Client: A tyrosine on one of the target's helices stands out at this site. The target is a HAD superfamily hydrolase from Mycoplasmatota: MNKNYIFSDVDGTIYGPKFEFTKQTQNFFINKKSEMNFEIIITTGNPFMSRIKNLAEQLQVKYIISSNGALFNDLVNDKEYILSYFNKQNQQNVLDIAKKHNLQVNFWNNKEYFCFNFIENNYFVFNYALLDHSEVKFTNKTHNNILKMELYGHRNDLANAFLELQKNEEFIISFSKDTHIEITTKPISKGYTLEYVCKNIFQENIENVMAVGDSENDISMLSLVGYSYAMANSNKYVKIFAKYHTSAFDQEGVVMAIKDFLYRKSQK

The starting binder is a nanobody: QVQLQESGGGLVQAGGSLRLSCVASGRPLSGFTNVWFRQAPGKERKFVAAIVEGVTLYAESVKGRFTISRDNAKNTVHLQMNSLKPEDTAVYYCHSYFPALNEKYWGKGTQVTVSS

Computed backbone of the complex, before any changes:
């Protein structure tokens, strides 16, 4: 009997801005995997750093797709796969555009978290990646092996930067909940790396796996998998790309979706 | 599969107005960045106007004269062009970018000719 694989987003799916999930959700992730024959793959736009490492420990998750797919960690075999990263010319292109439009850039490799052009009072965005803000390295330059870059600032400045960034054909550019721009390099998305991992690591067909998410960067995986779920807290456009819908993140939505998926798989 | 079709081009005297339309099929345009470009004979394609996450943006040469808008019910993007000049003569192209899937679409273009 093949194991059932579930690719789950984190923010707005497992937990919200308080980074809290119910004891019921934690118990389900820890205690039901063997009984119900499933595995969870964390699939996040955030880096695999202190916040996400802590989450993986709390839920005993062994597989992590991070940085919108640029990095995959297999904790069972102690393997790390860097699937794409920015060369220095492309990083400098982003930093130059961000400076022109007065935008903050948060960017990271597999070890270090950097911030360029820090905007006063914008500390809260670091919480999605880091448990301790002293881990942030403020910088004016490019760095090796950058996996993802994020731009923050005024909405009009973001819109202008977006048009300039779009000119670089190597960039994959998206918006996250109207709050910032996220950039990775071709061919990286959550969906791309989901498909890579299914084929090369799990030897599994994407028509047989589940994905669940709530935001625009989840659309690439929701549109690919055989069993796609949108959270109730998703906007209407994201919901178009999911076959099924579940309750909100604070109403056990991810657990309800997993139970529904396993039921549907048992009927086949 | 998204398909874009422009309409509303034609011949107009300087000072006149035209309204271009770009109708999309396949998916709602509200999830896209919507851009108008234009290309004069022998020139490179140039940015005219865009809707990016609800923000409208314009090239300096058209500010105050052109207005981009989107009608979600009809899945159509419009470009209202007022106070037209001979320099506005070009083929106008509708462009849509879907960031979530990194998909880019172009219409076939519509000719605008402004006579002096």
């Amino acid at each position: 009997m093949n194991k059932n694989y579930i690719f789950s987003d984190v923010d707005g799916t497992i937990y919200g801005p308080k980074f809290e999930f119910t004891k019921q959700t934690q118990n389900f992730f820890i205690n039901k995997k063997s009984e119900m024959n499933f595995e969870i793959i964390i699939t996040t736009g955030n880096p695999f750093m202190s916040r996400i490492k802590n989450l993986a420990e709390q839920l005993q998750v062994k597989y992590i797709i991070s940085s919108n797919g640029a990095l995959f960690n297999d904790l069972v075999n102690d393997k790390e796969y860097i699937l794409s990263y920015f060369n220095k010319q492309n990083q400098q292109n982003v930093l130059d555009i961000a400076k022109k439009h007065n935008l903050q850039v948060n960017f990271w490799n597999n070890k270090e978290y950097f911030c360029f052009n820090f905007i006063e009072n914008n500390y809260f965005v670091f919480n999605y990646a880091l448990l301790d803000h002293s881990e942030v390295k403020f910088t004016n330059k490019t760095h090796n092996n950058i996996l993802k870059m994020e731009l923050y600032g005024h909405r009009n400045d973001l819109a202008n930067a977006f048009l300039e960034l779009q000119k670089n054909e190597e960039f994959i550019i998206s918006f996250s909940k109207d709050t910032h721009i996220e950039i990775t390099t071709k061919p990286i998305s959550k969906g791309y790396t989901l498909e890579y991992v299914c084929k090369n690591i799990f030897q599994e067909n994407i028509e047989n796996v589940m994905a669940v998410g709530d935001s625009e960067n989840d659309i690439s995986m929701l549109s690919l998998v055989g069993y796609s779920y949108a959270m109730a807290n998703s906007n209407k456009y994201v919901k178009i790309f999911a076959k099924y819908h579940t309750s909100a993140f604070d109403q056990e939505g991810v657990v309800m979706a997993i139970k529904d998926f396993l039921y549907r798989k048992s009927q086949k | 599969q998204v398909q874009l079709q422009e309409s509303g081009g034609g011949l107009v005297q300087a000072g006149g107005s035209l309204r271009l339309s770009c109708v999309a099929s396949g998916r709602p345009l509200s999830g896209f960045t919507n851009v108008w470009f234009r290309q004069a004979p022998g020139k490179e394609r140039k940015f005219v106007a865009a809707i990016v996450e609800g923000v409208t943006l314009y090239a300096e040469s058209v500010k105050g004269r052109f207005t981009i808008s989107r009608d979600n019910a009809k899945n159509t993007v419009h470009l209202q062009m007022n106070s037209l000049k001979p320099e506005d003569t070009a083929v106008y192209y509708c462009h849509s970018y879907f960031p979530a899937l990194n998909e880019k679409y172009w219409g076939k273009g519509t000719q605008v000719t402004v006579s002096s």

How does it sit against that tyrosine?

Consultant: Its CDR1 and CDR3 both touch the tyrosine, Y237, while CDR2 lies along the helix carrying A159, F162 and L163. Numbering is sequential rather than by an antibody scheme, so residues above 116 are the target's and the lower ones here are the binder's. Nothing is measured: structures are modelled, and each outcome reflects a computed interface score. Every variant is compared with the parent, the best design so far.

Client: What happens with Y97G+P99N, in CDR3?

Consultant: Predicted binding is greatly reduced. In the parent, Y97 lies against F162 and Q166 and hydrogen-bonds to the I173 backbone, while P99 touches S174. The variant cannot be placed reliably. Losing the ring is a plausible cause, but the two changes cannot be separated.

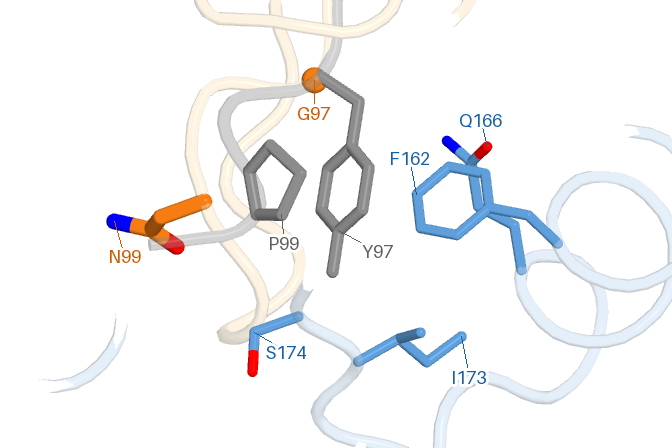
Y97G+P99N laid onto the parent's pose near F162, Q166, I173 and S174, with old side chains gray, new ones orange and target residues blue. Here and below, any dashes link polar atoms that lie close in one sampled model; the text follows the consensus of the predictions, so the two can differ.

Client: And L101Y, further along that loop?

Consultant: It ranks far lower, again without a dependable pose. L101 rests on I219 and S220, where tyrosine's larger, stiffer ring probably does not fit.

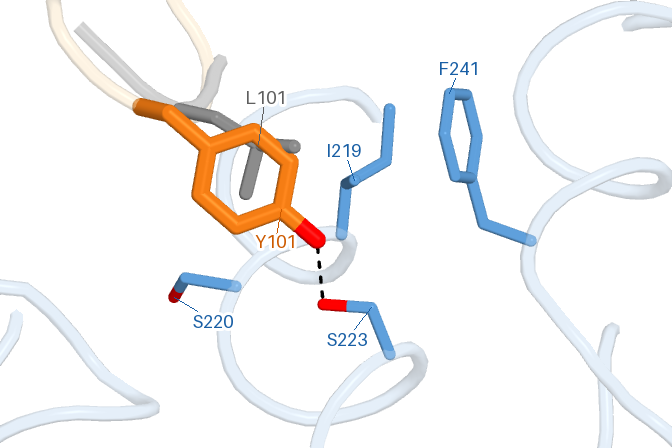
L101Y beside I219, S220, S223 and F241.

Client: What about F32M+E53A?

Consultant: This ranks higher and becomes the parent. In CDR1, F32 only grazes Y237, and methionine makes no lasting contact. In CDR2, A53 keeps the backbone hydrogen bond to R155 and the contact with F175, but no longer puts a negative charge near D178. Relieving that repulsion may explain the gain, though neither change appears alone.

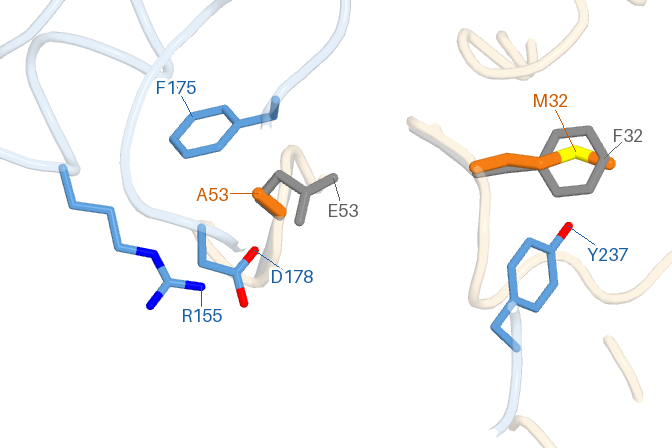
F32M+E53A with R155, F175, D178 and Y237.

Client: How does P99S fare?

Consultant: Predicted binding is improved, so serine is carried forward. Both residues touch S174, which leaves the gain unexplained by contacts. Serine frees the backbone and adds hydrogen-bond donors, perhaps suiting the neighbouring target strand.

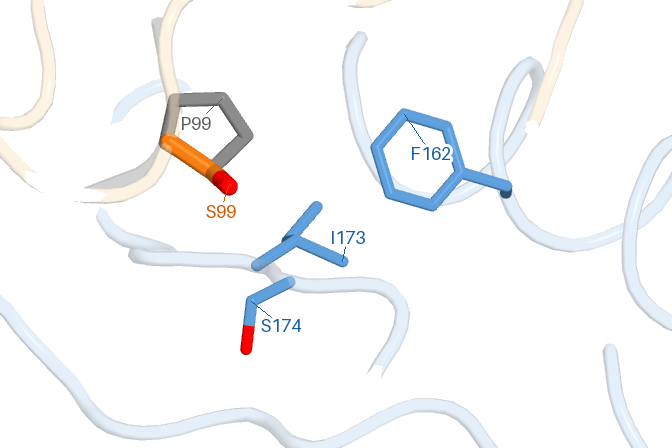
P99S near F162, I173 and S174.

Client: What does A53R+Y97F+S99P do?

Consultant: It is far inferior by the score. R53 gains salt bridges to D178 and E216, and K104 bonds to the Q166 backbone. However, F97 keeps the ring packing without tyrosine's hydrogen bond to I173, and proline undoes the previous gain. Either could outweigh the new bonds, and arginine itself may be costly.

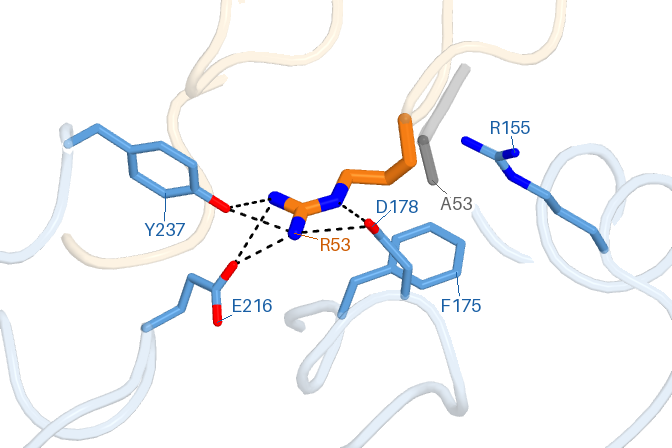
A53R with R155, F175, D178, E216 and Y237.

Client: And Y97H+F98L+N102L, all in CDR3?

Consultant: That variant ranks worse. H97 hydrogen-bonds to Q166 but loses F162 and I173, although S99 picks up a bond to the I173 backbone. L98 only brushes Y237 and F241, with L101 now reaching the latter. L102 touches I172 as asparagine does. Reduced aromatic packing may be the cost.

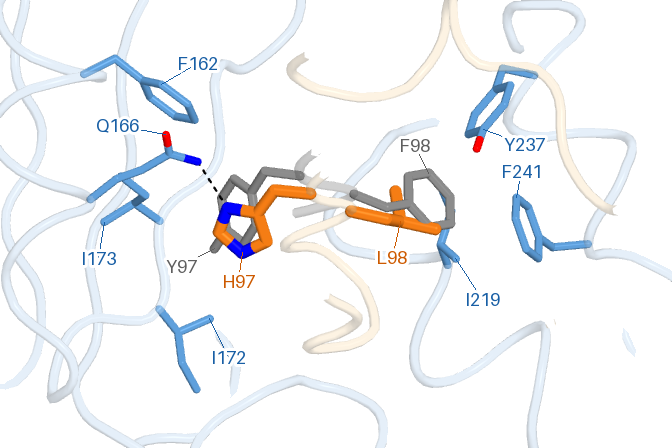
Y97H+F98L among F162, Q166, I172, I173, I219, Y237 and F241.

Client: What about L57F, in CDR2?

Consultant: It is predicted to impair binding severely. Phenylalanine meets the same A159, N160 and L163 as leucine, but nearby V55 loses N156. I infer that the ring fits this helix face poorly and shifts the loop.

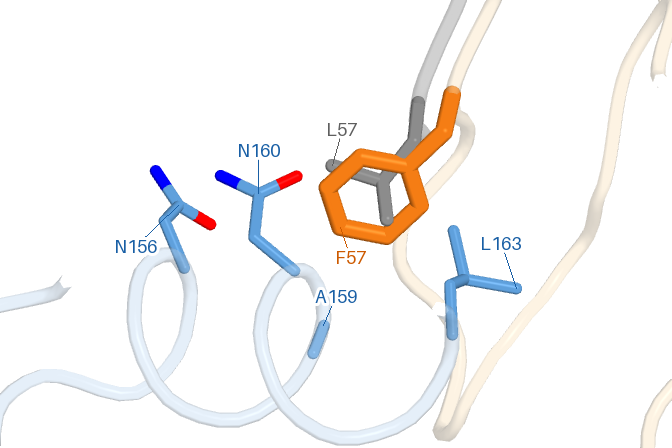
L57F against N156, A159, N160 and L163.

Client: Does A100P make a difference?

Consultant: Predicted binding is essentially unchanged. Proline keeps alanine's contact with I219 and adds E216. The loop seems to tolerate the constraint without benefiting, so alanine stays.

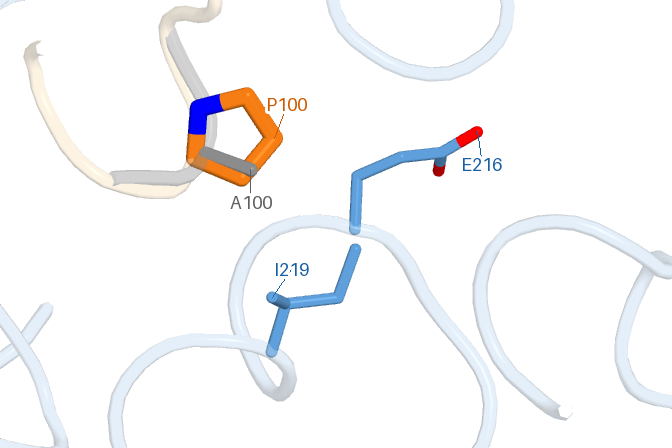
A100P beside E216 and I219.

Client: And S30Q+G31N+N102D?

Consultant: It ranks about level with the parent, which stays. Q30 loses serine's hydrogen bond to Y237, while N31 rests on that ring more fully than glycine. D102 keeps I172 and forms a salt bridge with K186, but the binder's K104 now sits near that same positive charge. Gains and losses may cancel.

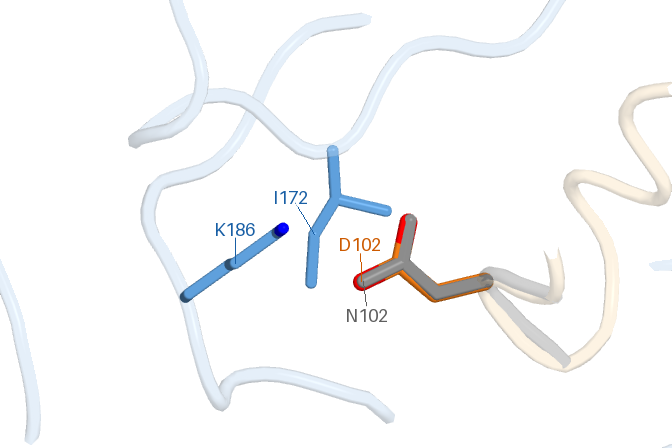
N102D with I172 and K186.

Client: What comes of P28N+G31H, in CDR1?

Consultant: The score hardly moves, and neither change is kept. N28 contacts Y237 as proline does, and H31 packs where glycine only skims it. More contact with the tyrosine is not enough here.

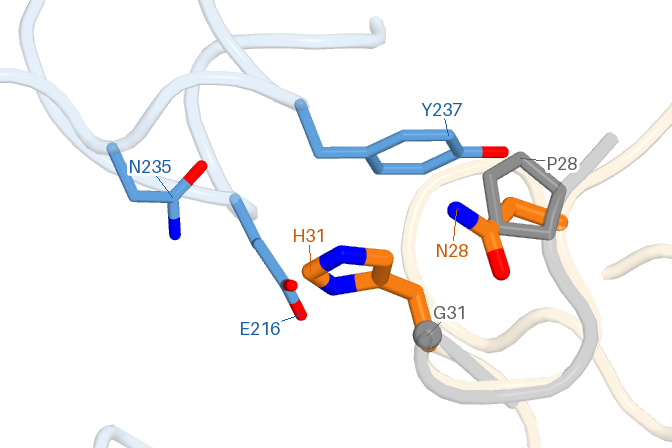
P28N+G31H near E216, N235 and Y237.

Client: How about S30E+A100P?

Consultant: It ranks about the same, so the parent stands. E30 retains the hydrogen bond to Y237, packs against it and adds a salt bridge to K236. P100 again touches E216 and I219. Surface salt bridges often yield little because water competes for both charges, which may apply here.

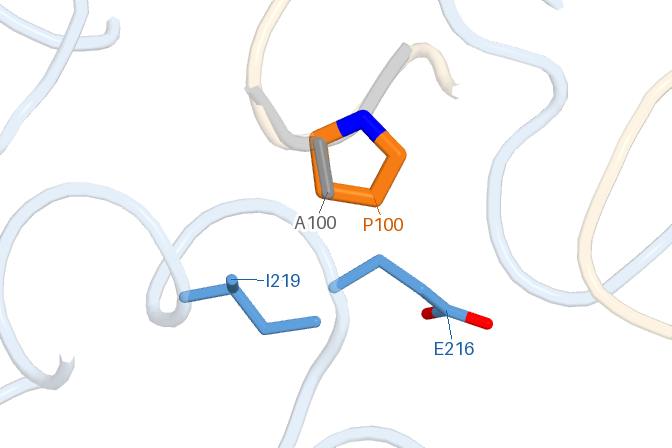
A100P next to E216 and I219.

Client: And A53T+G54Y, in CDR2?

Consultant: Predicted binding is reduced. Y54 reaches R155 and D178, whereas glycine scarcely meets R155. T53 still touches F175 but loses the backbone hydrogen bond to R155. Extra bulk at either position may distort the turn.

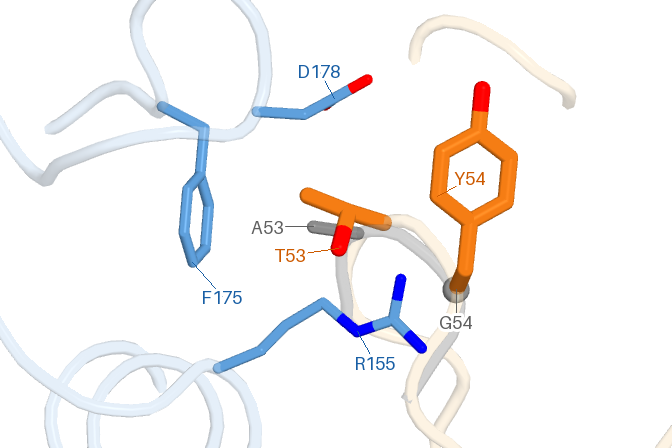
A53T+G54Y with R155, F175 and D178.

Client: What happens with T33N+S99H+K104Q?

Consultant: That ranks much lower. N33 still touches F162 and H99 still touches S174, but Q104 gives up lysine's salt bridge to E169. That is the visible loss, although a more polar residue against F162 or crowding at 99 could also contribute.

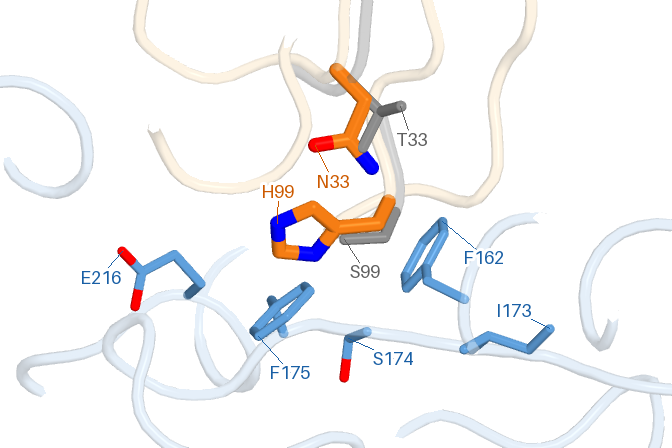
T33N+S99H near F162, I173, S174, F175 and E216.

Client: And G31H+T56L+F98E?

Consultant: It is superior by the score and becomes the parent. E98 trades phenylalanine's contact with F241 for packing and a hydrogen bond on Y237. H31 also lies on Y237 and bonds to E216. R27 and A100 join them around the tyrosine, and L101 moves from S220 to F241. Position 56 stays out of steady contact. Since G31H brings no gain alongside P28N, it may need E98, but no variant isolates the credit.

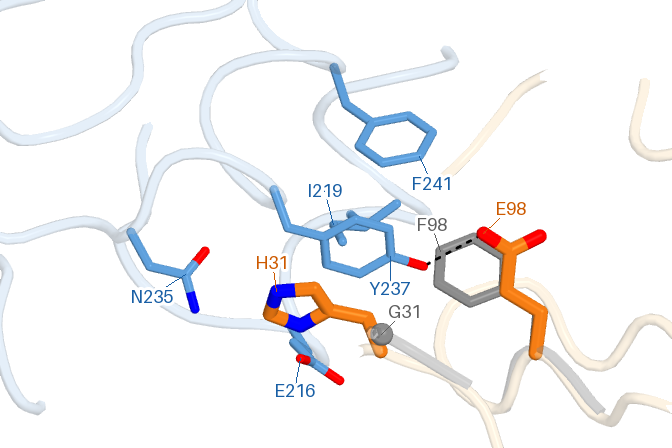
G31H+F98E among E216, I219, N235, Y237 and F241.

Client: What does V35Q+Y97M+E98R do?

Consultant: Predicted binding is sharply reduced. Q35 bonds to Q166, where valine merely grazes L163, and R98 pairs with E216. But M97 keeps only Q166, losing F162 and I173, while positions 27, 98 and 100 all leave Y237. The new polar contacts apparently cannot offset disruption around both aromatic target residues.

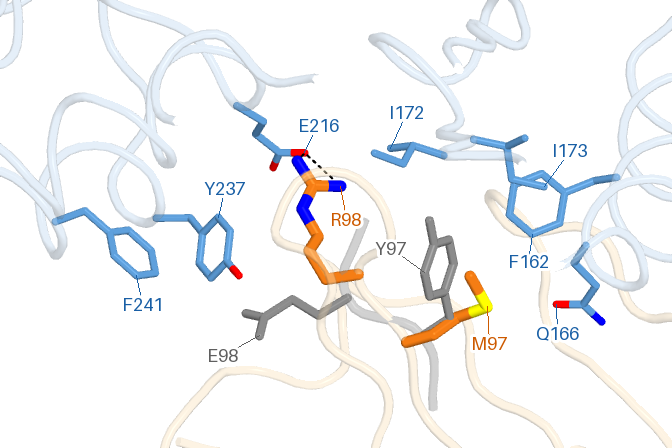
Y97M+E98R with F162, Q166, I172, I173, E216, Y237 and F241.

Client: How does L57H+E98M compare?

Consultant: It ranks far worse. H57 keeps leucine's partners and adds a hydrogen bond to N160. M98 touches Y237 and F241 but loses the bond to Y237; R27 and A100 also leave the tyrosine, and L101 returns from F241 to S220. A ring at 57 may again fit poorly, though either change could be responsible.

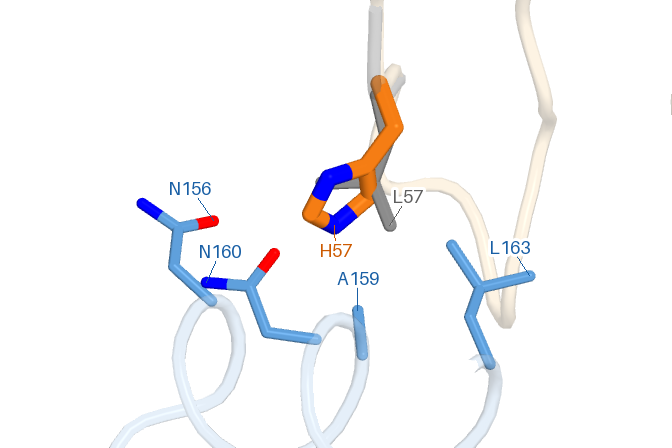
L57H against N156, A159, N160 and L163.

Client: And R27Q+A53V?

Consultant: This is predicted to impair binding. Q27 keeps F241 and swaps packing on Y237 for a hydrogen bond. V53 retains R155 and F175 but also touches D178, an awkward neighbour for a nonpolar group. A100 shifts from Y237 toward E216, and L101 loses F241. Looser packing there may matter as much as position 53.

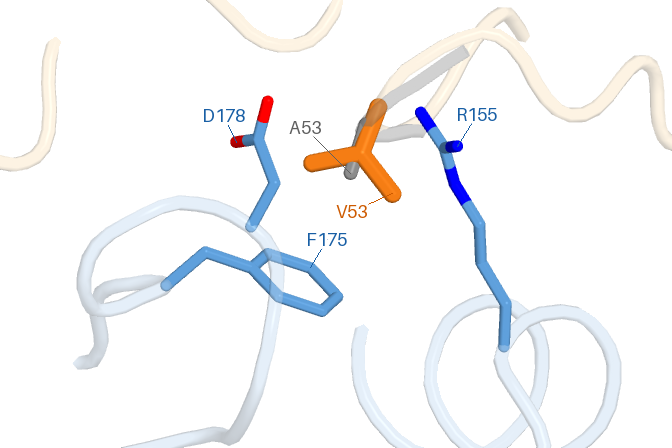
A53V beside R155, F175 and D178.

Client: Which design is best overall?

Consultant: The one carrying G31H+F32M+E53A+T56L+F98E+P99S. It ranks far higher than the start, with a confidently predicted interface: QVQLQESGGGLVQAGGSLRLSCVASGRPLSHMTNVWFRQAPGKERKFVAAIVAGVLLYAESVKGRFTISRDNAKNTVHLQMNSLKPEDTAVYYCHSYESALNEKYWGKGTQVTVSS

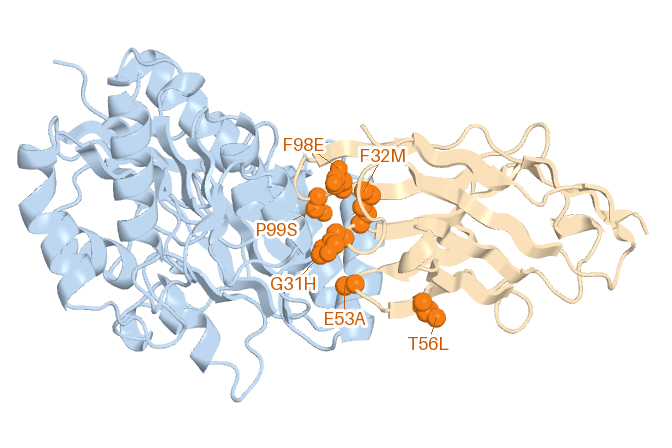
The final complex, with the target pale blue, the binder pale orange and side chains that differ from the start as orange spheres.

Client: So what does this target want from a binder?

Consultant: The predictions favor nonpolar cover for the helix bearing A159, F162 and L163, supplied by the binder's F47, A50, V52, V55 and L57. They also favor tyrosine at 97, packing on F162 while bonding to the I173 backbone, with serine at 99 beside that strand. Every variant replacing Y97 ranks lower, though each carries other changes.

Around the target's Y237, the preferred arrangement mixes packing with hydrogen bonds: H31 and E98, flanked by R27 and A100, with L101 on I219 and F241. Alanine at 53 suits the space near D178, and the best design retains K104's salt bridge to E169.

The clearest things to avoid are phenylalanine at 57, tyrosine at 101 and proline at 99. Bulk at 53 and 54, or a negative charge at 53, looks unfavorable on less direct evidence. Added salt bridges bring no predicted gain in any variant here, so preserving the fit comes first.